# Fitting a helical minibinder to a MarR family regulator

How can a small protein cover a run of greasy side chains while satisfying the polar and charged groups scattered among them? That is the problem posed by this largely helical site on a MarR family transcriptional regulator from Eubacteriales.

Target sequence: MAGDKLEIYMKRWEDVFQSIIRRLHNELGKNLVKGITGSQVFVMKKIHERGRSTVSEVAEDLCVSLSAVTSLVDKLCKFDYVNRQRDDNDRRLVWLELTPKGNDILGTCLSARRQVVQRYLRQLPEEDIEKLLDIYEKLLKIMQAEDAGDK

Starting binder, 68 residues with two helices: DNDPGDEVSNIIYQDLSDKLTSYTAQLVKIIRDSGNNPSPKEERKVLKILLKMIAANDEYIRLLTGEQ

Here is the predicted structure of the unmutated complex.
Amino acid sequence: MAGDKLEIYMKRWEDVFQSIIRRLHNELGKNLVKGITGSQVFVMKKIHERGRSTVSEVAEDLCVSLSAVTSLVDKLCKFDYVNRQRDDNDRRLVWLELTPKGNDILGTCLSARRQVVQRYLRQLPEEDIEKLLDIYEKLLKIMQAEDAGDK
Amino acid sequence: DNDPGDEVSNIIYQDLSDKLTSYTAQLVKIIRDSGNNPSPKEERKVLKILLKMIAANDEYIRLLTGEQ
Repeated sequence: MAGDKLEIYMKRWEDVFQSIIRRLHNELGKNLVKGITGSQVFVMKKIHERGRSTVSEVAEDLCVSLSAVTSLVDKLCKFDYVNRQRDDNDRRLVWLELTPKGNDILGTCLSARRQVVQRYLRQLPEEDIEKLLDIYEKLLKIMQAEDAGDK
Repeated sequence: DNDPGDEVSNIIYQDLSDKLTSYTAQLVKIIRDSGNNPSPKEERKVLKILLKMIAANDEYIRLLTGEQ
């Protein structure tokens, strides 16, 4: 329809998304809980999700280098948030798991991050939330009609 | 970008930012190559890419907050 306007809207959309994720990164990357960094939270979260993991598995899950994860794990072990345990059968294999202290600090960090996001969402008028849902529902209907037609 | 020493967090953020830029470039290219008059097939590609952008943002927020 108005292809010139569509291109303008797509660029504005990207600008808004980039601004939002940059602000969230800056606010949630601050150490909301004393003594733990955002990178350490990501590492502990992946260990928690697996229950027990290797450094290689965490690095793969986060798509980051093995050396970066190893450095973070060294610090987490020093603070008693993560335990290292060599596998009884394969001495090359070292397991990581959260300590009880590590689980507690991770829960505190994630809760603090959720509260920041919730504080922003609560400032939206209910009318605006309803409009956003209506737009997404319209997009879903378009996709569902295309799936029926394309298949 | 200037939180030195938080390497993993910055890498994860930058990867998302790069994806959003790449998705936007793909959208703009489709619209321009169509002469600003995309076909129904081209419109479906645009919609799919938009949904990928939304999904990428959602995944990043879930990663930050621990939501599943």

All structures and outcomes here are computed, so each change in binding is a prediction rather than a measurement. Every step makes one substitution in the baseline, the best design so far, and is judged against it.

## S17Y

What happens when tyrosine replaces Ser17, a residue in the binder's first helix that hydrogen-bonds to target Gln18?

The modelled interaction gets much weaker, and serine stays. No reliable bound arrangement emerges, so the new contacts are unknown. One possibility is that a large, rigid ring cannot fit so close to the target helix.

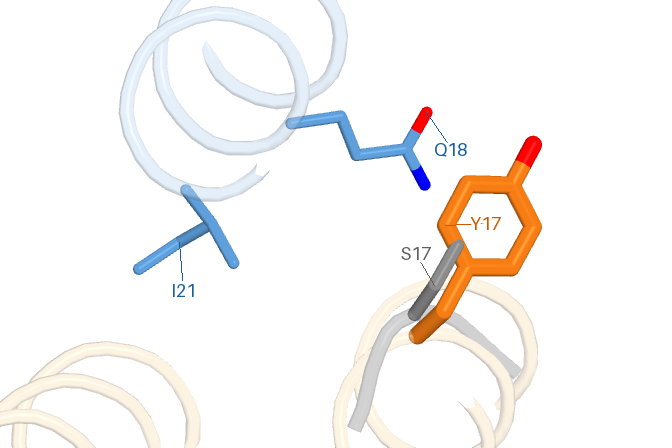
S17Y is shown near target Gln18 and Ile21, with the old side chain gray, the new one orange and the target's residues blue. Throughout, dashed lines are the polar contacts of just the one model drawn; only those that persist from model to model count as bonds in the text.

## N10L

Binder Asn10, earlier in the same helix, forms a hydrogen bond with target His25. How does leucine fare in its place?

This variant is predicted to bind far worse and is set aside. Its position on the target is uncertain, but leucine is close to asparagine in size and its side chain cannot hydrogen-bond, which suggests that the polar link matters.

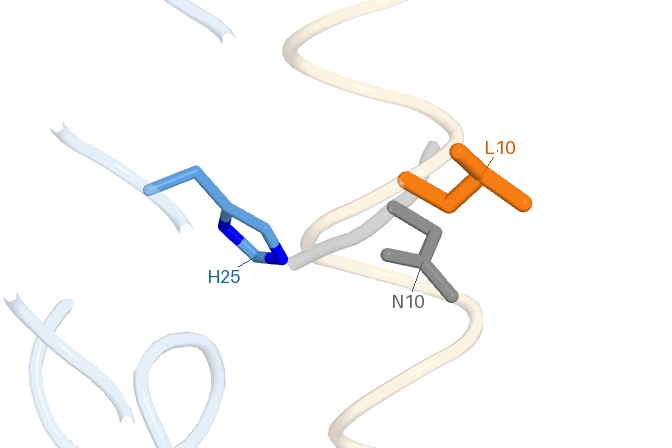
The N10L substitution appears beside target His25.

## D6L

Asp6, in the binder's opening loop, only grazes target Gly29 and Ser39. What does leucine do here?

Predicted binding is worse, so the baseline keeps aspartate. The complex is too uncertain to show new contacts. A loop at the rim of the interface may be better served by a small polar residue than by a greasy one.

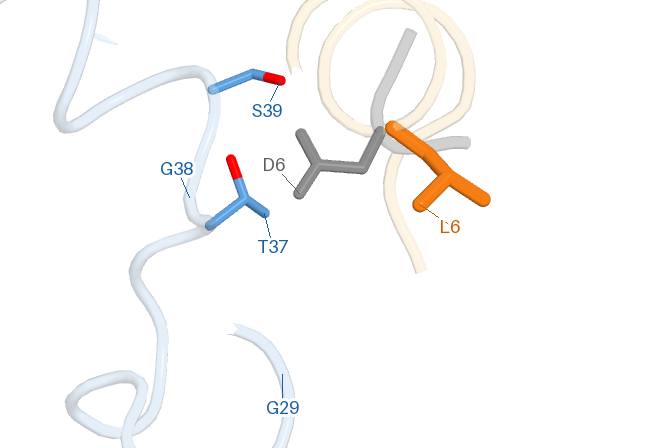
D6L is drawn with target Gly29, Thr37, Gly38 and Ser39.

## S17T

What if binder Ser17, the hydrogen-bond partner of target Gln18, becomes threonine, keeping its hydroxyl and adding a methyl group?

The modelled interaction gets weaker, though less severely than with tyrosine, and the substitution is dropped. There is no dependable structure to inspect. Threonine branches right beside the backbone, which could strain the helix or turn the hydroxyl away from its partner.

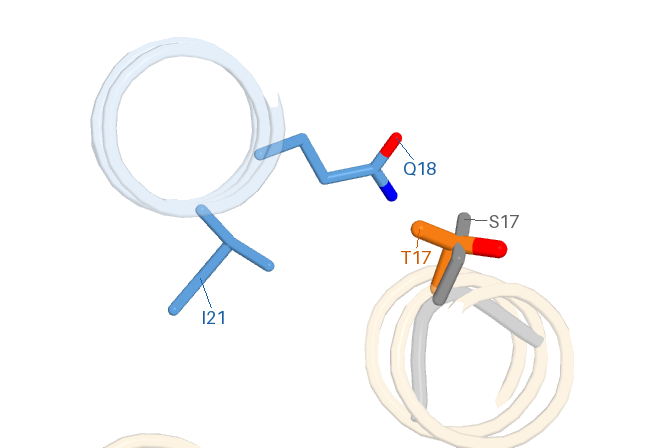
This view shows S17T with target Gln18 and Ile21.

## S9I

Ser9, in the binder's first helix, lies against target Phe42 and shares a backbone hydrogen bond with target Ser39. How is isoleucine received?

The design is predicted to bind much worse, and serine remains. Although the variant cannot be placed with confidence, crowding is a plausible cause: an aromatic neighbor does not guarantee room for a bulky, branched hydrocarbon.

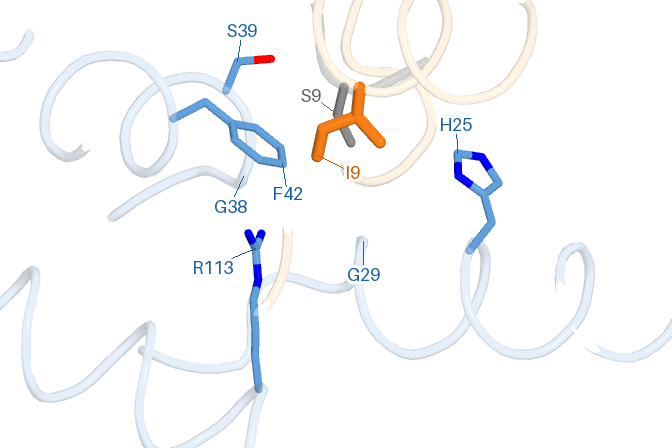
S9I is shown among target residues including Gly38, Ser39 and Phe42.

## D15R

Binder Asp15 sits in the first helix without a lasting target contact. What follows when arginine reverses its charge?

The modelled interaction gets stronger, and D15R joins the baseline. Arg15 hydrogen-bonds to the backbone of target Leu62 and Cys63, while binder Leu64 gains packing against target Arg113. Arginine's long reach and hydrogen-bond donors probably let it engage backbone carbonyls, which a short carboxylate cannot do.

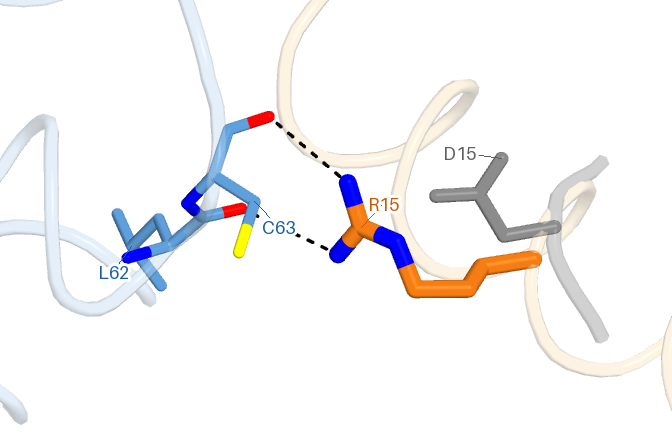
D15R appears alongside target Leu62 and Cys63.

## E43R

Glu43, in the binder's second helix, has no consistent partner on the target. What is the effect of arginine there?

This design is predicted to bind better, so E43R is carried forward. Arg43 itself only brushes target Met1. Elsewhere, binder Thr24 gains a hydrogen bond to target Glu14, and binder Arg44 recovers the salt bridge to target Glu146 seen at the start. The faint direct contact explains little; removing glutamate may count for more than adding arginine.

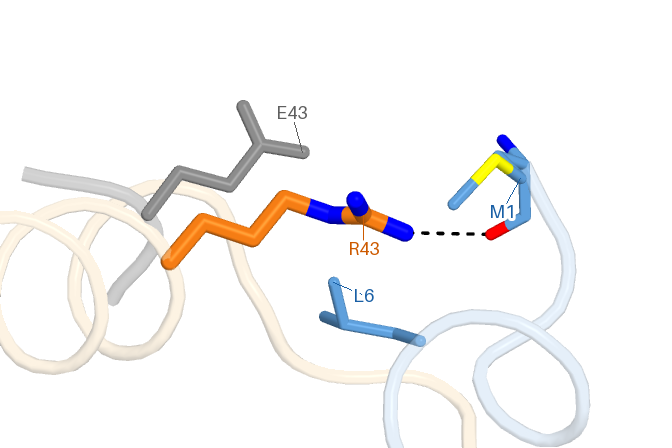
E43R is pictured with target Met1 and Leu6.

## G5Y

Gly5, in the binder's opening loop, makes glancing contact with target Thr37. Does a tyrosine there change anything?

Predicted binding stays about the same, and glycine is retained. Tyr5 rests against target Thr37 and Ser39 and makes a backbone hydrogen bond with the latter, while binder Arg15 settles against target Cys63. The added contacts bring no clear benefit, perhaps because ordering a flexible loop has its own cost.

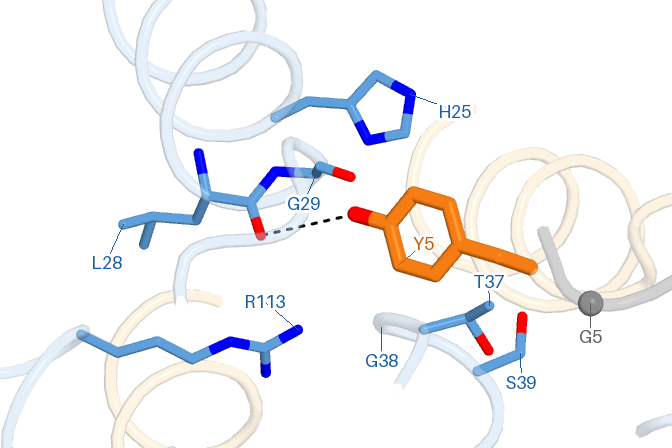
G5Y is drawn amid target residues including Thr37, Gly38 and Ser39.

## Y13W

Binder Tyr13, in the first helix, lies across target Ile21, Arg22 and His25. How does tryptophan compare?

The modelled interaction becomes far weaker, leaving tyrosine in the baseline. No trustworthy pose is available, but the likely problem is shape: a surface that accommodates a single ring may not accept a broader, fused pair.

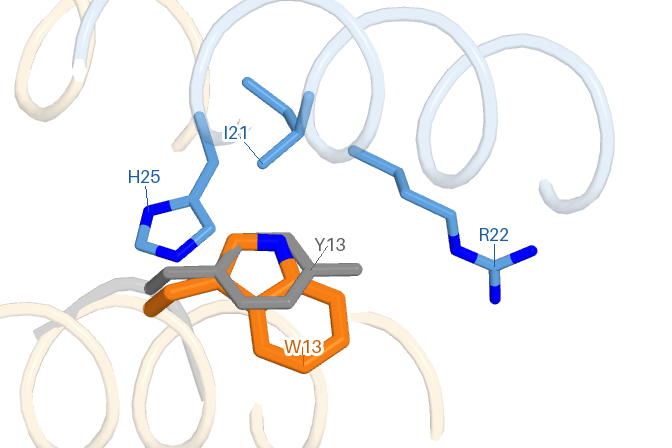
Y13W is shown with target Ile21, Arg22 and His25.

## V8Q

Val8, early in the binder's first helix, nestles against target Ser39, Val64 and Leu72 and has a backbone hydrogen bond with that serine. What does glutamine bring?

The variant is predicted to bind much worse and is not kept. Its contacts cannot be assigned reliably. Glutamine probably puts an amide among hydrocarbon side chains, where it would give up water without finding enough hydrogen-bond partners.

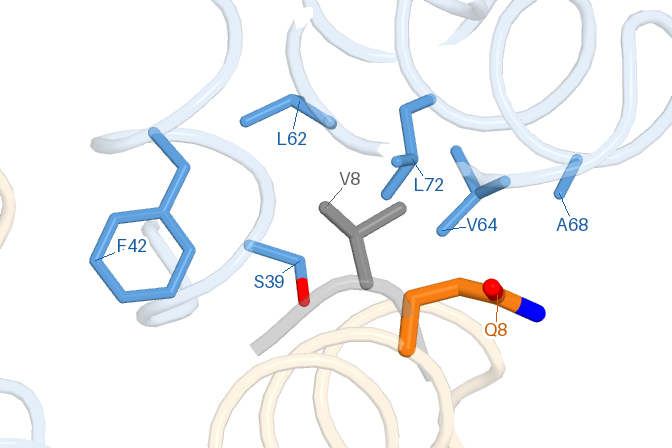
V8Q appears among target residues including Ser39, Phe42, Val64 and Leu72.

## L16G

Binder Leu16 touches target Ile21 from the middle of the first helix. What happens when glycine removes its side chain?

The modelled interaction weakens sharply, so leucine stays. Gly16 has no stable target contact, and the second helix is affected too: binder Met53 loses target Phe17, binder Ile61 loses target Leu24, and binder Thr65 loses its backbone hydrogen bond with target Arg114. New packing by binder Arg15, Leu20 and Thr65 does not compensate. Such scattered changes suggest that flexible glycine unsettles the helix and the binder's overall fit.

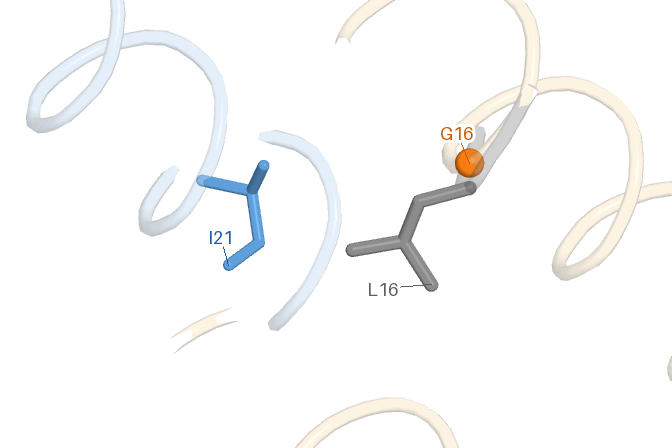
L16G is seen next to target Ile21.

## L27A

Leu27, later in the binder's first helix, leans on target Met10. What comes of trimming it to alanine?

The design is predicted to bind far better, and L27A enters the baseline. Ala27 still touches Met10. Binder Val46 now meets target Leu6 and Met10, and binder Thr24 meets target Lys11, although binder Leu16 and Ile54 lose contact with target Ile21 and Trp13, respectively. Alanine favors helices and takes little room, so it may let both binder helices settle closer to this end of the target.

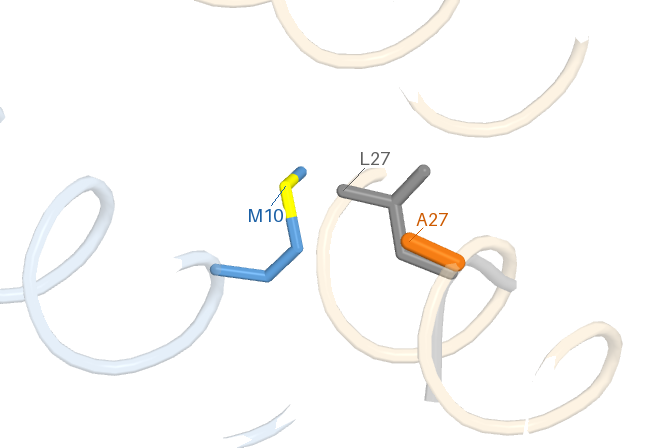
L27A is displayed beside target Met10.

## D6S

In the current baseline, the binder's loop residue Asp6 has a backbone hydrogen bond with target Ser39. How does serine perform?

The modelled interaction is essentially unchanged, and aspartate stays. Ser6 makes the same bond. Together with the leucine step, this suggests that the negative charge is dispensable while a small polar residue suits the loop.

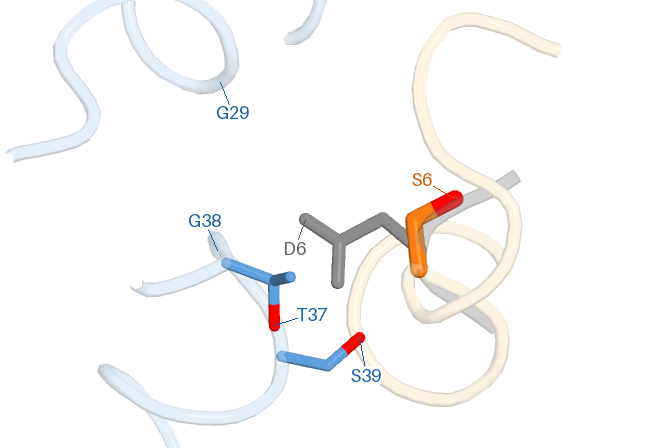
D6S is shown near target Gly29, Thr37, Gly38 and Ser39.

## I12W

Binder Ile12, in the first helix, sits against target Phe42. What if it becomes tryptophan?

This variant is predicted to bind worse, and isoleucine is retained. Trp12 trades Phe42 for target Leu62, touching it and hydrogen-bonding to its backbone, while binder Arg15 loses its own bond there. Binder Val8 shifts from target Leu72 to Phe42 and Leu62, binder Asp3 picks up target Thr37, and binder Leu20 loses target Ile21. The large ring seems to make its contacts at the expense of an existing fit.

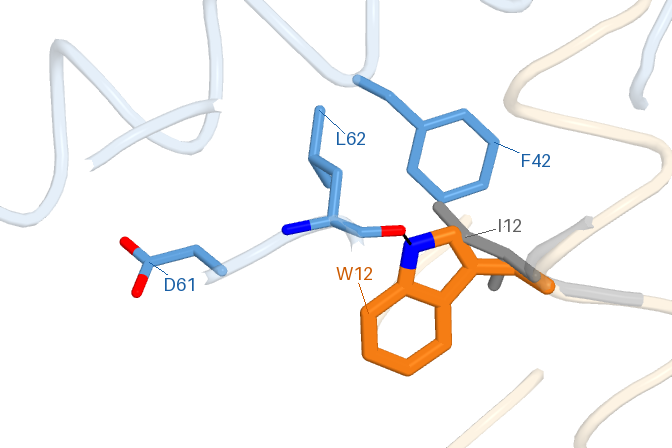
I12W is drawn with target Phe42, Asp61 and Leu62.

## R43I

Arg43, in the binder's second helix, skims target Met1, Ala2 and Leu6. What does an uncharged isoleucine do instead?

Predicted binding holds roughly level, so arginine remains. Ile43 lightly touches target Met1 and Leu6, and binder Asn36 loses a hydrogen bond to target Asp4. That such different side chains fare alike supports the idea that the earlier gain comes from losing glutamate.

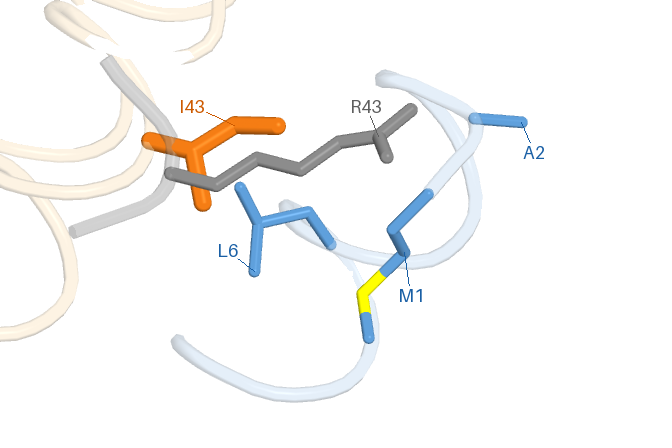
R43I appears with target Met1, Ala2 and Leu6.

## S17Q

Binder Ser17 still hydrogen-bonds to target Gln18. How does glutamine fare at this position?

The modelled interaction is about as strong as before, and the baseline keeps serine. Gln17 preserves the bonding to Gln18, adds a bond to its backbone and lies against it. Binder Leu16 and Asn57 gain contact with target Ile21 as binder Leu20 loses it, and hydrogen bonds from binder Thr24 and Asn57 disappear. A flexible polar chain, unbranched near the backbone, apparently adapts where tyrosine and threonine do not.

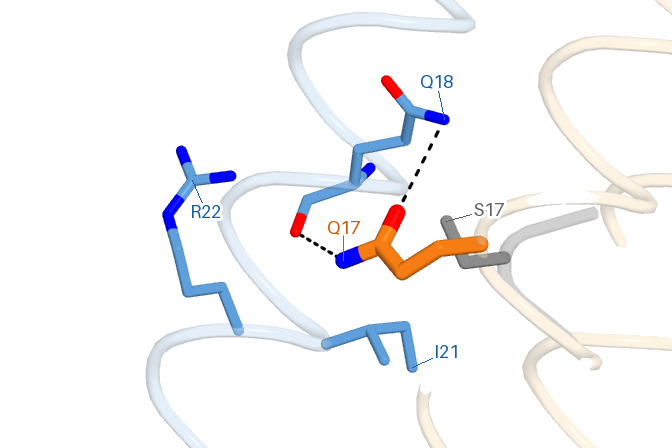
S17Q is pictured with target Gln18, Ile21 and Arg22.

## D15R/L27A/E43R

Which design comes out on top? The best of the series carries D15R/L27A/E43R and is predicted to bind far better than the start, with a confidently modelled interface.

Final sequence: DNDPGDEVSNIIYQRLSDKLTSYTAQAVKIIRDSGNNPSPKERRKVLKILLKMIAANDEYIRLLTGEQ

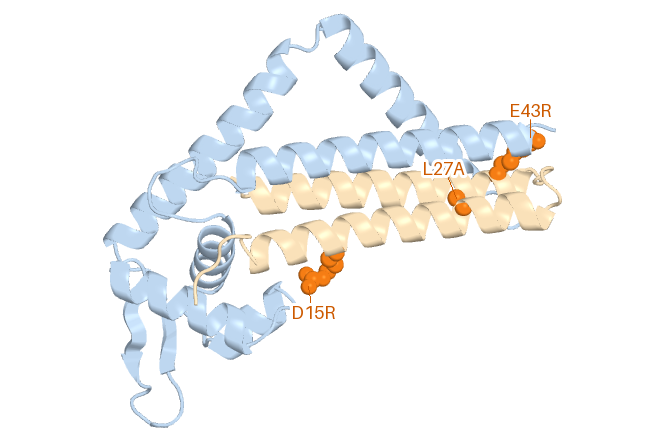
The whole final complex is shown with the target pale blue, the binder pale orange and the side chains of D15R/L27A/E43R as orange spheres.

## What does this target want from a binder?

The predictions favor a long, closely fitted nonpolar face. On the binder's first helix, Val8 supplies a compact hydrocarbon for target Val64 and Leu72, Ile12 meets target Phe42, and Tyr13 lays a single ring across target Ile21, Arg22 and His25. On the second, binder Leu50, Met53 and Ile54 gather around target Phe17, and binder Tyr60, Ile61 and Leu64 around target Leu24, though no step tests those positions.

They also favor well-placed polar groups: binder Asn10 for target His25, serine or glutamine at binder position 17 for target Gln18, and a long donor at binder position 15 for the backbone of target Leu62 and Cys63. Elsewhere on the binder, small residues suit positions 9 and 27, a small polar one suits position 6, and position 43 does better with arginine or isoleucine than with glutamate.

The binder changes to avoid, by these predictions, are tryptophan at 12 or 13, isoleucine at 9, tyrosine or threonine at 17, leucine at 6 or 10, glutamine at 8 and glycine at 16. Extra contacts alone are a poor guide, since the largest predicted gain here comes from making a side chain smaller.